# Reading the interface of a minibinder for a chalcone isomerase domain

The surface this binder covers runs across the strands, loops and a neighbouring helix of a chalcone isomerase domain-containing protein from Neisseriaceae. It mixes nonpolar side chains with charged ones. All structures and outcomes here are model predictions, and experiments might show something different.

Target sequence: MSGNWKSVVLSLALLAAPAWAQLPAVLEAREPALVARGSGAMRWLGLKLYDATLYTEAGAPFSWERPFALKLSYARDVDGAAIARVSRDEMDRFGQSEAERARWYARMSRLFPDVRRGDTIVGLMDGAGAAFWHNGRYLGRIDEAAFARRFFSIWLDEATREARLREALLGRGAP

Starting binder, 71 residues: DDDDDEDEEEEKEDEKGFKEIAKEIRAFIKNNKDPKAREELRKDLLRHLDIFPKPKQNEEVIEFLEMLKEN

Modelled complex:
């Protein structure tokens, strides 16, 4: 019953892997697996808000027509209410009716938790809508494709305010 | 695990980043009178206050908002 020394080392290496492994492992259970495509930092007035990573099916080039996930690893505490308000306001750039704006804000306000430094939020776009996790715990979903398109446009539309972050997420950022 | 060095280093990097951007904001407010560009800056400053309720920089961000009104 003595374990292989290499097996013990592999186990220790897995324990040394940080919290990032929890969310990618959950997403890798999908077929095809969601694989990291690119990453970058979101900064406002020089302050880092989070690091973002885009995951696509088998690491393929990004497409709105295939499922993808976006992971945000927060560098600061942020109230969930502020996340919902800012998301609502940022989505205006990509088109929202008055009714959509109010309805989607109400839903985000109920879904988005307060986050602490080091927390992750993962959003999945699966064609029917958007699903969300906080530190691996499922938060719920909004089953409107139109919502998911506007929400993920914050990072991924050609008209995003964050063009450099978009290029990094798509795996096209230059050194 | 009681490593606080990571928090101090990130905080110092934030201060350096903001300090450089603050110089640019002051020059912009002084020299640029385009109403659309000023409104975009105002929105960015307000968004900052909404997301970052307690950073050291908030008094200066509020000062920038007042300067935008006065021009």
């Amino acid at each position: 019953m003595s374990g292989n020394w290499k097996s013990v080392v592999l186990s220790l290496a897995l324990l040394a892997a940080p919290a990032w492994a929890q969310l990618p492992a959950v997403l890798e259970a999908r077929e095809p697996a969601l694989v990291a495509r690119g990453s970058g930092a979101m900064r406002w007035l020089g302050l880092k808000l989070y690091d973002a990573t885009l995951y696509t099916e088998a690491g393929a080039p990004f497409s709105w027509e295939r499922p993808f996930a976006l992971k945000l690893s927060y560098a600061r505490d942020v109230d969930g209410a502020a996340i919902a308000r800012v998301s609502r306001d940022e989505m205006d750039r990509f088109g929202q009716s008055e009714a959509e704006r109010a309805r989607w804000y109400a839903r985000m306000s109920r879904l988005f938790p307060d986050v602490r430094r080091g927390d992750t939020i993962v959003g999945l776009m699966d064609g029917a809508g958007a699903a969300f996790w906080h530190n691996g715990r499922y938060l719920g979903r909004i089953d409107e494709a139109a919502f998911a398109r506007r929400f993920f446009s914050i990072w991924l539309d050609e008209a995003t305010r964050e063009a450099r972050l978009r290029e990094a997420l798509l795996g096209r950022g230059a050194p | 695990d009681d490593d606080d060095d990571e928090d101090e280093e990130e905080e110092k990097e934030d201060e350096k980043g903001f300090k450089e951007i603050a110089k640019e904001i002051r020059a912009f407010i002084k020299n640029n009178k385009d109403p659309k560009a000023r409104e975009e800056l105002r929105k960015d400053l307000l968004r900052h206050l909404d997301i970052f309720p307690k950073p050291k920089q908030n008094e200066e961000v509020i000062e920038f908002l007042e300067m935008l009104k006065e021009n």

At the start, the binder's first helix places acidic residues against target Arg76 and Arg117, and Phe18 and Ile21 against target Leu45. Its second helix and the following loop lie across target Trp44 and its neighbours. Each design makes one substitution in the working design, the best so far, and is compared with it.

## Design 1: Arg47Lys

Problem: Is the binder predicted to attach better after Arg47Lys?

Solution: No, about as before, so the substitution is not kept. In the binder's second helix, lysine copies arginine: it rests on target Trp44 and Val86, forms a salt bridge with Glu90 and sits near the like-charged Arg161. Either long, positive side chain seems to serve.

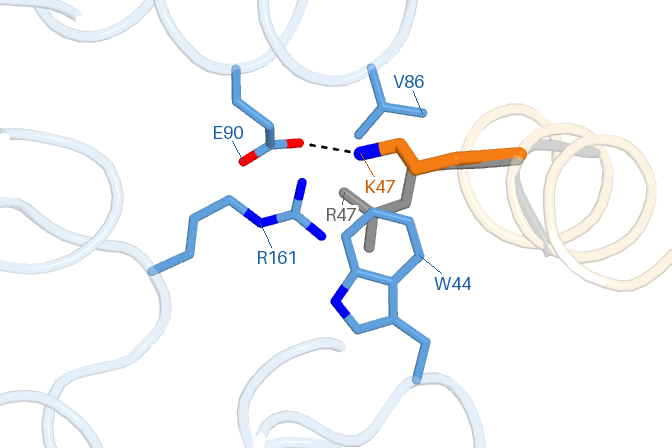
Binder Arg47Lys with target Trp44, Val86, Glu90 and Arg161, showing the old side chain in gray, the new one in orange and target residues in blue. The close-ups each come from a single predicted structure, whose polar contacts are dashed; a bond that most other predictions lack is treated as absent in the text.

## Design 2: Asp50Glu

Problem: How does predicted binding shift, if at all, with Asp50Glu?

Solution: It hardly shifts, and Asp50 stays. Both acids reach from the second helix to pair with target Arg85, so this salt bridge appears to tolerate an extra methylene group.

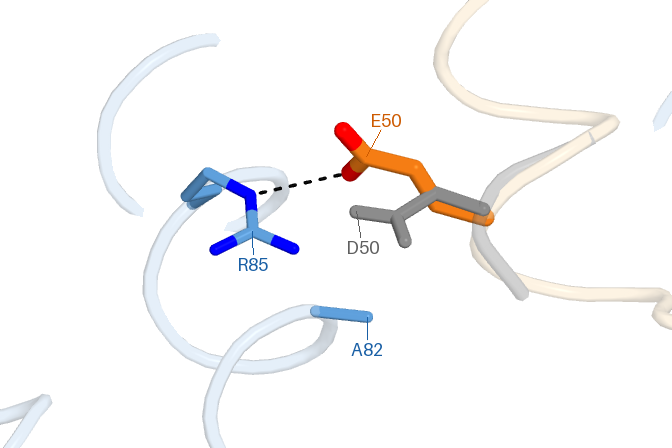
Binder Asp50Glu with target Ala82 and Arg85.

## Design 3: Glu10Lys

Problem: Does Glu10Lys compromise predicted recognition of the target?

Solution: No, recognition is essentially unaffected, and the working design stands. Reversing this first-helix charge removes a salt bridge to target Arg117 and puts lysine near target Arg76. That sounds costly, but exposed charges are screened by water, which may soften both effects.

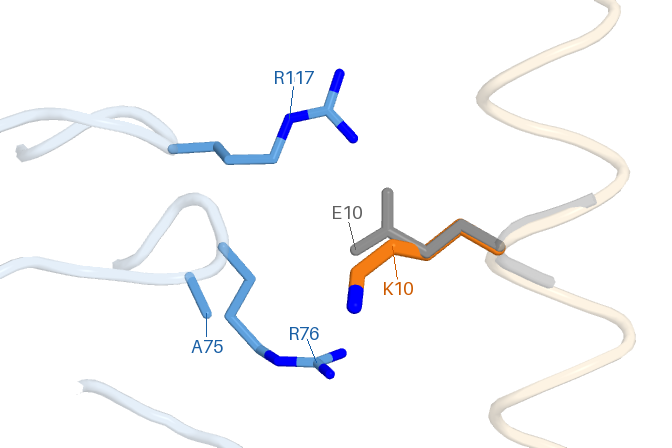
Binder Glu10Lys with target Ala75, Arg76 and Arg117.

## Design 4: Ile51Val

Problem: Before Ile51Val goes on the order sheet, is it expected to hurt binding?

Solution: No, it is essentially neutral, and Ile51 remains. From the second helix, isoleucine meets target Trp44, Leu49, Val78, Ala82 and Val86. The shorter valine retains only Trp44 and Val78, which is apparently enough.

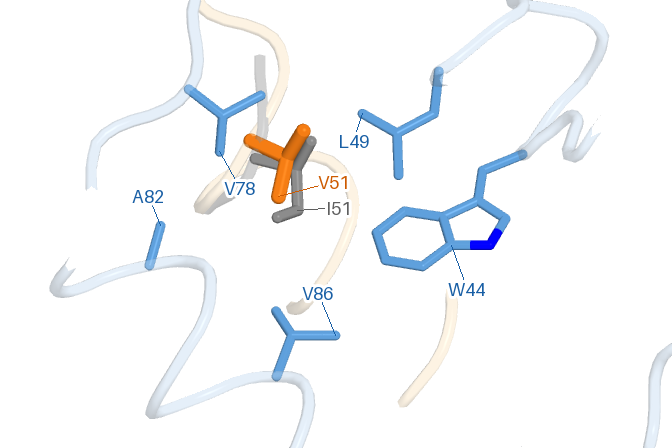
Binder Ile51Val with target Trp44, Leu49, Val78, Ala82 and Val86.

## Design 5: Phe52Thr

Problem: Does the modelled binder attach better after Phe52Thr?

Solution: No, it attaches less well, and Phe52 stays. In the loop after the second helix, phenylalanine lies against target Trp44, Leu47, Leu49 and Arg76. With threonine, the binder cannot be placed reliably, so its contacts are unknown. A small, polar side chain probably cannot replace the ring.

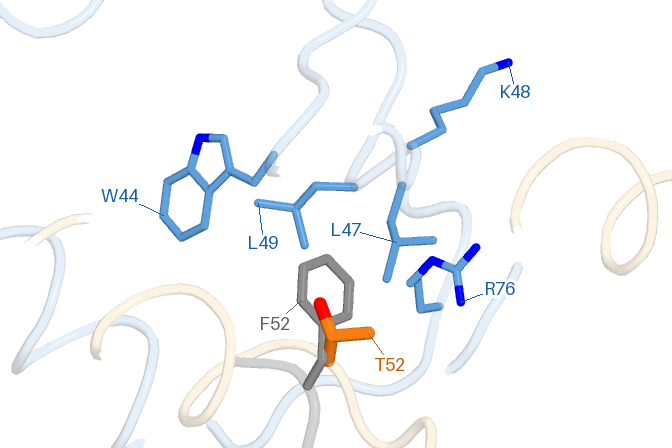
Binder Phe52Thr, laid onto the earlier design's pose, with target Trp44, Leu47, Lys48, Leu49 and Arg76.

## Design 6: Lys12Glu

Problem: Which way, if either, does Lys12Glu move predicted binding?

Solution: Neither way, so it is set aside. This first-helix position makes no lasting contact with the target as lysine or glutamate, which likely explains why its charge matters little.

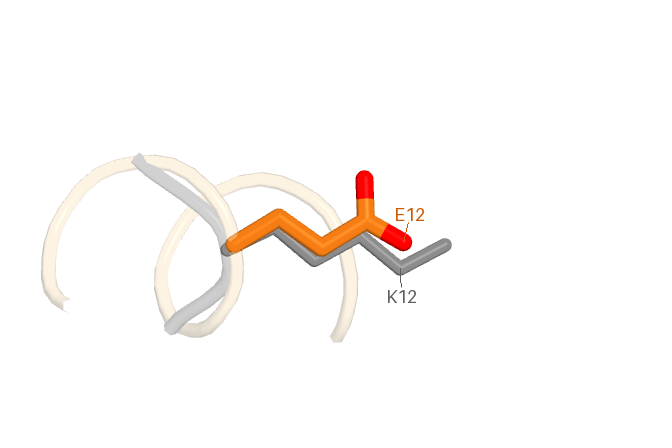
Binder Lys12Glu, with no target residue close enough to be drawn.

## Design 7: Glu40Asp

Problem: Is Glu40Asp predicted to compromise recognition?

Solution: No, recognition is about the same, and Glu40 is retained. Glutamate in the second helix pairs with target Arg161, whereas the shorter aspartate finds no consistent partner. That salt bridge seems dispensable.

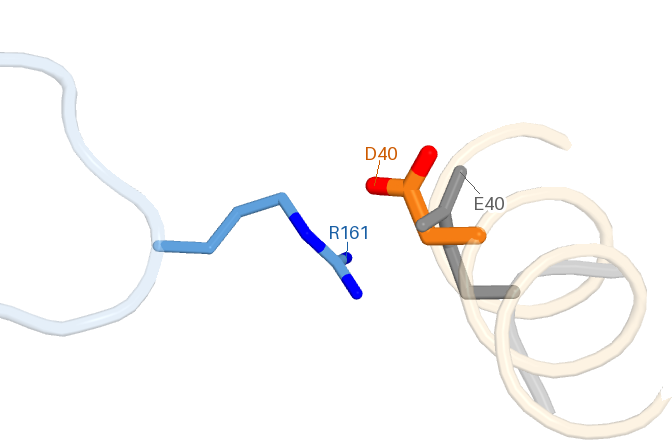
Binder Glu40Asp with target Arg161.

## Design 8: Arg47Met

Problem: Before we order Arg47Met, should we expect binding to suffer?

Solution: No, the prediction is neutral, and Arg47 stays. Methionine gives up the salt bridge to target Glu90 but also removes the positive charge near Arg161, and it lies against Trp44, Asp89 and Glu90. Arginine, lysine and methionine all touch target Trp44, suggesting that a long side chain suffices, charged or not.

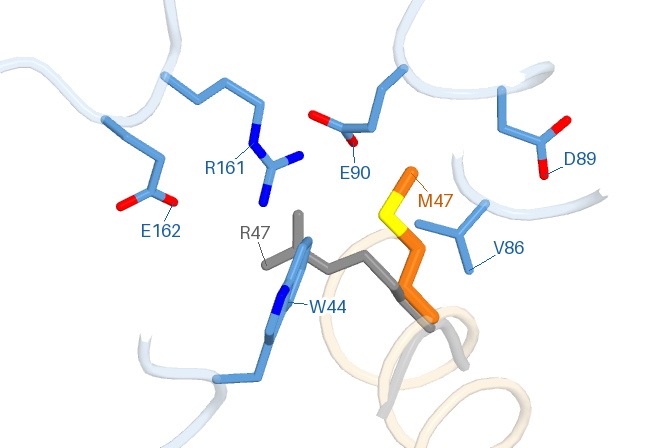
Binder Arg47Met with target Trp44, Val86, Asp89, Glu90, Arg161 and Glu162.

## Design 9: His48Phe

Problem: After His48Phe, is the binder predicted to attach better than before?

Solution: Yes, it attaches better, and this becomes the working design. Histidine in the second helix touches only target Leu45, while phenylalanine also reaches Trp44 and Leu47. A larger, wholly nonpolar ring plausibly covers this hydrophobic patch more completely.

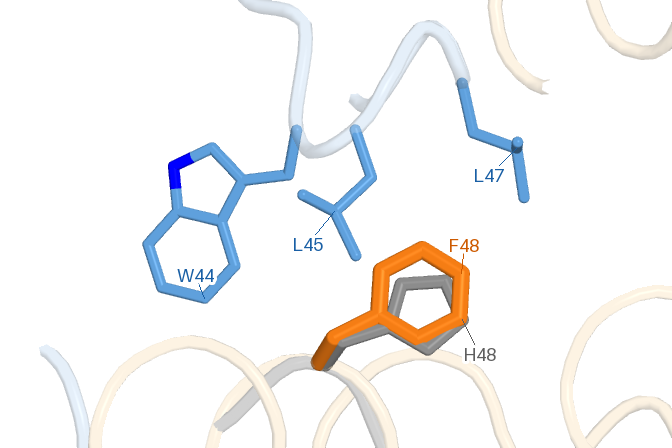
Binder His48Phe with target Trp44, Leu45 and Leu47.

## Design 10: Phe48Tyr

Problem: How does computed binding shift, if at all, with Phe48Tyr?

Solution: It shifts downward, so Phe48 stays. Tyrosine meets the same target residues, Trp44, Leu45 and Leu47, but binder Phe18 loses touch with target Leu47. The added hydroxyl may be awkward to bury, or may disturb the packing beside it.

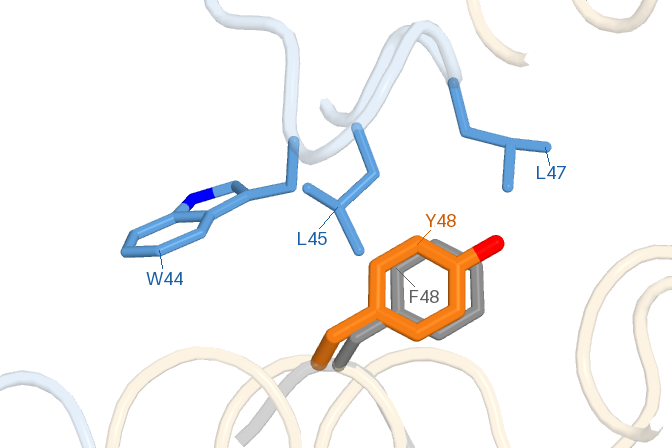
Binder Phe48Tyr with target Trp44, Leu45 and Leu47.

## Design 11: Gly17Lys

Problem: Does Gly17Lys compromise recognition in the model?

Solution: No, recognition is unaffected, and the working design is unchanged. Glycine in the first helix only grazes target Leu45 and Gly46. Lysine lies against target Gly46 and Arg43, but brings like charges together, and binder Glu13 loses its salt bridge to that arginine. These effects may cancel.

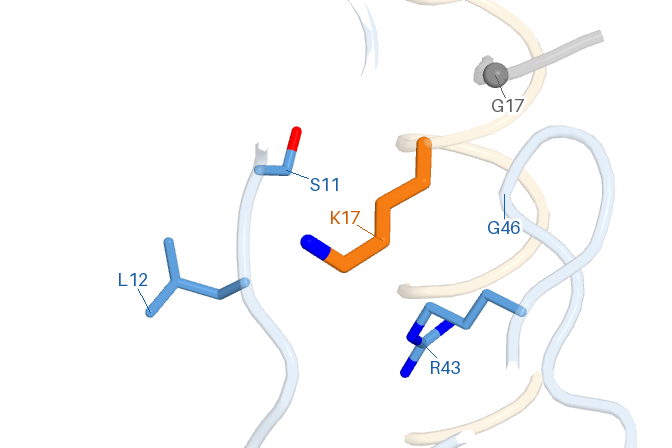
Binder Gly17Lys with target Ser11, Leu12, Arg43 and Gly46.

## Design 12: Asp44Phe

Problem: If Asp44Phe goes on the order sheet, is it predicted to hurt binding?

Solution: No, it actually helps, and it is carried forward. Binder Asp44, in the second helix, pairs with target Arg161 in the starting design but has no stable contact in the working design. Phenylalanine settles against target Trp44, Leu45 and Arg161, perhaps extending the nonpolar interface. Polar contacts also move: binder Glu40 gains target Arg93, while binder Asp14 loses target Arg43 and the Lys48 backbone.

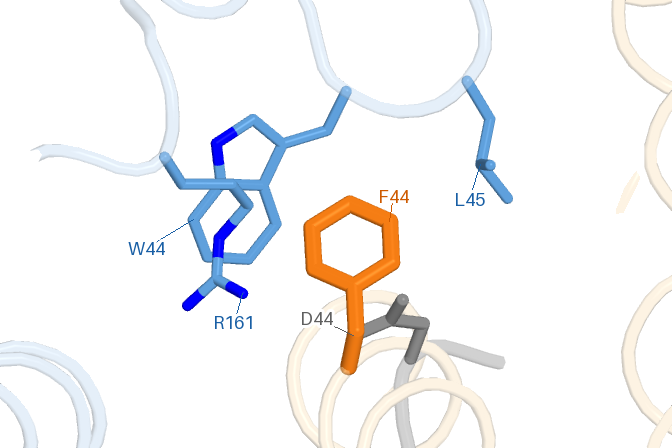
Binder Asp44Phe with target Trp44, Leu45 and Arg161.

## Design 13: Pro53Lys

Problem: Would the binder be expected to attach better after Pro53Lys?

Solution: Yes, it attaches better, and Lys53 joins the working design. Proline at this loop position has no regular target contact, and lysine merely brushes target Asp79. Binder Glu10 gains a salt bridge to target Arg117, while binder Lys54 approaches the like-charged Arg76. These contacts do not clearly explain the gain; removing proline might let the loop settle differently.

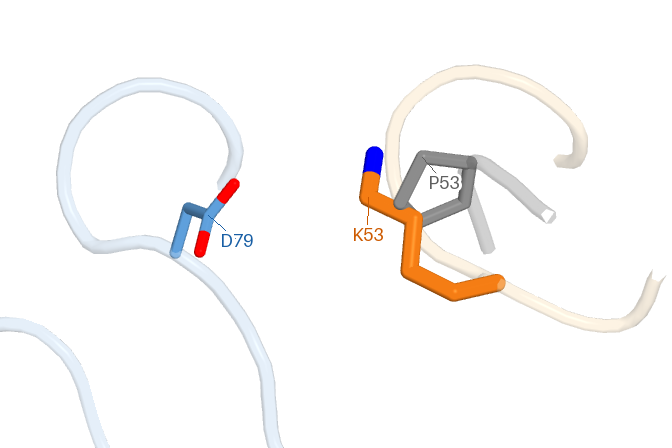
Binder Pro53Lys with target Asp79.

## Design 14: Phe52Leu

Problem: What shift in predicted binding, if any, comes with Phe52Leu?

Solution: It shifts sharply downward, and the substitution is dropped. Leucine keeps target Trp44 and Leu47 but misses Leu49 and Arg76, and binder Phe48 loses target Leu47. Being hydrophobic seems insufficient here: the site appears to need the reach and flat face of the ring.

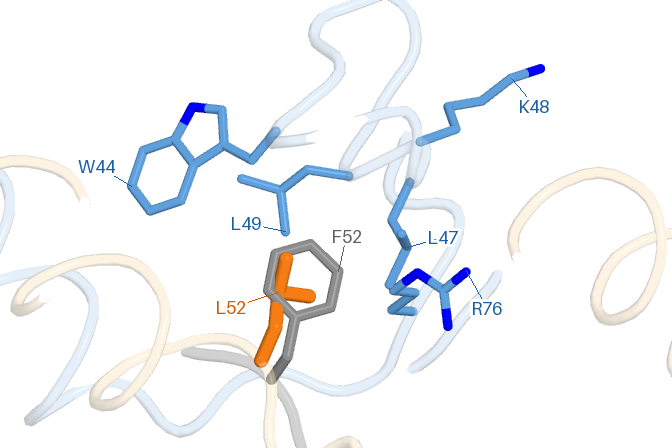
Binder Phe52Leu with target Trp44, Leu47, Lys48, Leu49 and Arg76.

## Design 15: Phe44Gly

Problem: Does Phe44Gly compromise the modelled recognition?

Solution: No, recognition is about unchanged, and Phe44 stays. Glycine abandons target Trp44 and Leu45 and just skims Arg161. Binder Glu40 now engages that arginine through a salt bridge and a backbone hydrogen bond, which may compensate. The earlier gain may therefore owe as much to removing aspartate as to adding a ring.

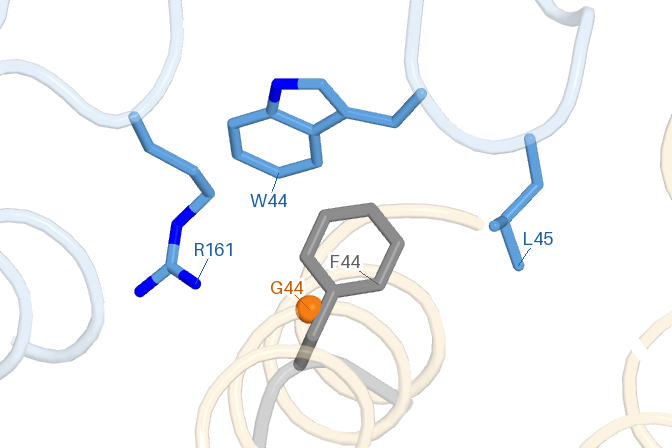
Binder Phe44Gly with target Trp44, Leu45 and Arg161.

## Design 16: Phe48His

Problem: Before ordering Phe48His, should we expect it to hurt binding?

Solution: Yes, predicted binding suffers greatly, so Phe48 is retained. Histidine again touches only target Leu45, giving up Trp44 and Leu47, and binder Glu10 loses its salt bridges to target Arg76 and Arg117. Together with the tyrosine result, this points to a preference for a ring without polar atoms.

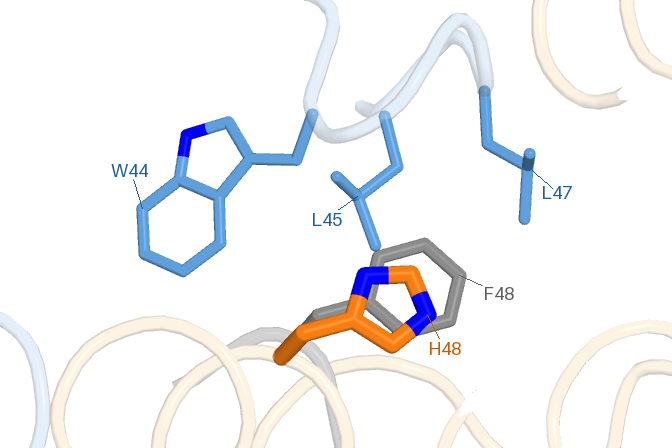
Binder Phe48His with target Trp44, Leu45 and Leu47.

## Design 17: Gly17Lys

Problem: With Phe44 and Lys53 now present, is the binder predicted to attach better after Gly17Lys?

Solution: Yes, it attaches better, and this becomes the working design. Where glycine scarcely meets target Leu45 and Gly46, lysine rests on Gly46, still near the like-charged Arg43. Binder Asp14 regains its salt bridge to target Arg43 and its hydrogen bond to the Lys48 backbone. Binder Glu10 trades target Arg76 and Arg117 for Lys48. Lysine favors helices more than glycine does, but its earlier neutral result suggests that any benefit depends on the rest of the binder.

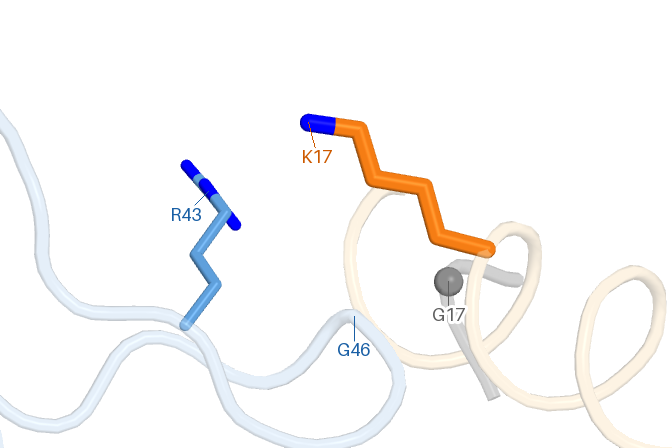
Binder Gly17Lys with target Arg43 and Gly46.

## Design 18: Phe52Thr

Problem: How does predicted binding shift, if at all, with Phe52Thr in this working design?

Solution: It shifts steeply downward, and Phe52 stays. Threonine only grazes target Leu47, leaving Trp44, Leu49 and Arg76 behind. Binder Ile51 also loses target Ala82, and binder Lys54 loses target Leu47. The accumulated substitutions evidently do not make up for the missing ring.

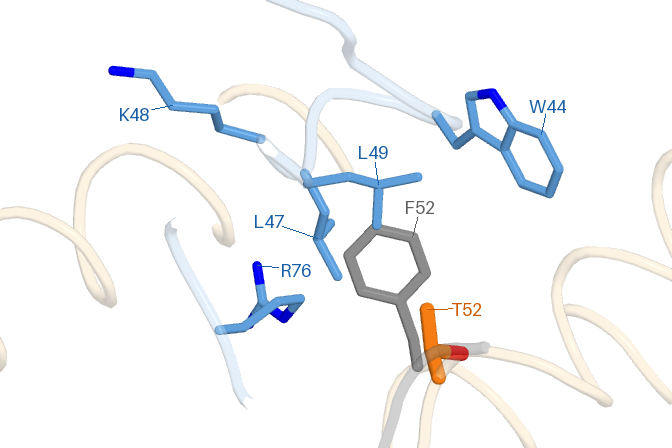
Binder Phe52Thr with target Trp44, Leu47, Lys48, Leu49 and Arg76.

## The final design

The best overall is design 17, carrying His48Phe, Asp44Phe, Pro53Lys and Gly17Lys. It is predicted to bind far better than the starting binder, and its interface is modelled with confidence.

Final sequence: DDDDDEDEEEEKEDEKKFKEIAKEIRAFIKNNKDPKAREELRKFLLRFLDIFKKPKQNEEVIEFLEMLKEN

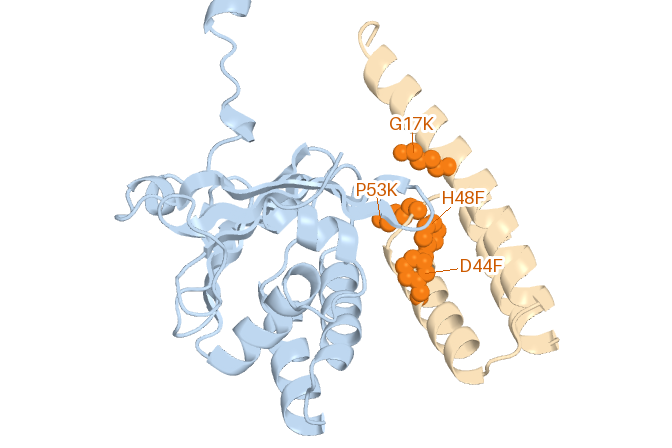
The whole final complex, with the target in pale blue, the binder in pale orange and the side chains that differ from the start as orange spheres.

## What this target wants

The predictions favor nonpolar rings on the patch formed by target Trp44, Leu45, Leu47 and Leu49. Binder Phe48 and Phe52 carry this interface, with Phe18, Ile21 and Ile51 packing alongside. Position 51 tolerates valine, and position 47 accepts arginine, lysine or methionine.

Around that core, the predictions favor phenylalanine over aspartate at binder position 44, although glycine does about as well as phenylalanine. They also favor lysine over proline at 53, and lysine at 17 once Phe44 and Lys53 are present. Acidic binder residues 7, 10, 11, 14 and 50 complement the target's basic rim, but the individual salt bridges tested appear forgiving.

The substitutions to avoid are those predicted to weaken the core: histidine or tyrosine at binder position 48, and leucine or threonine at position 52.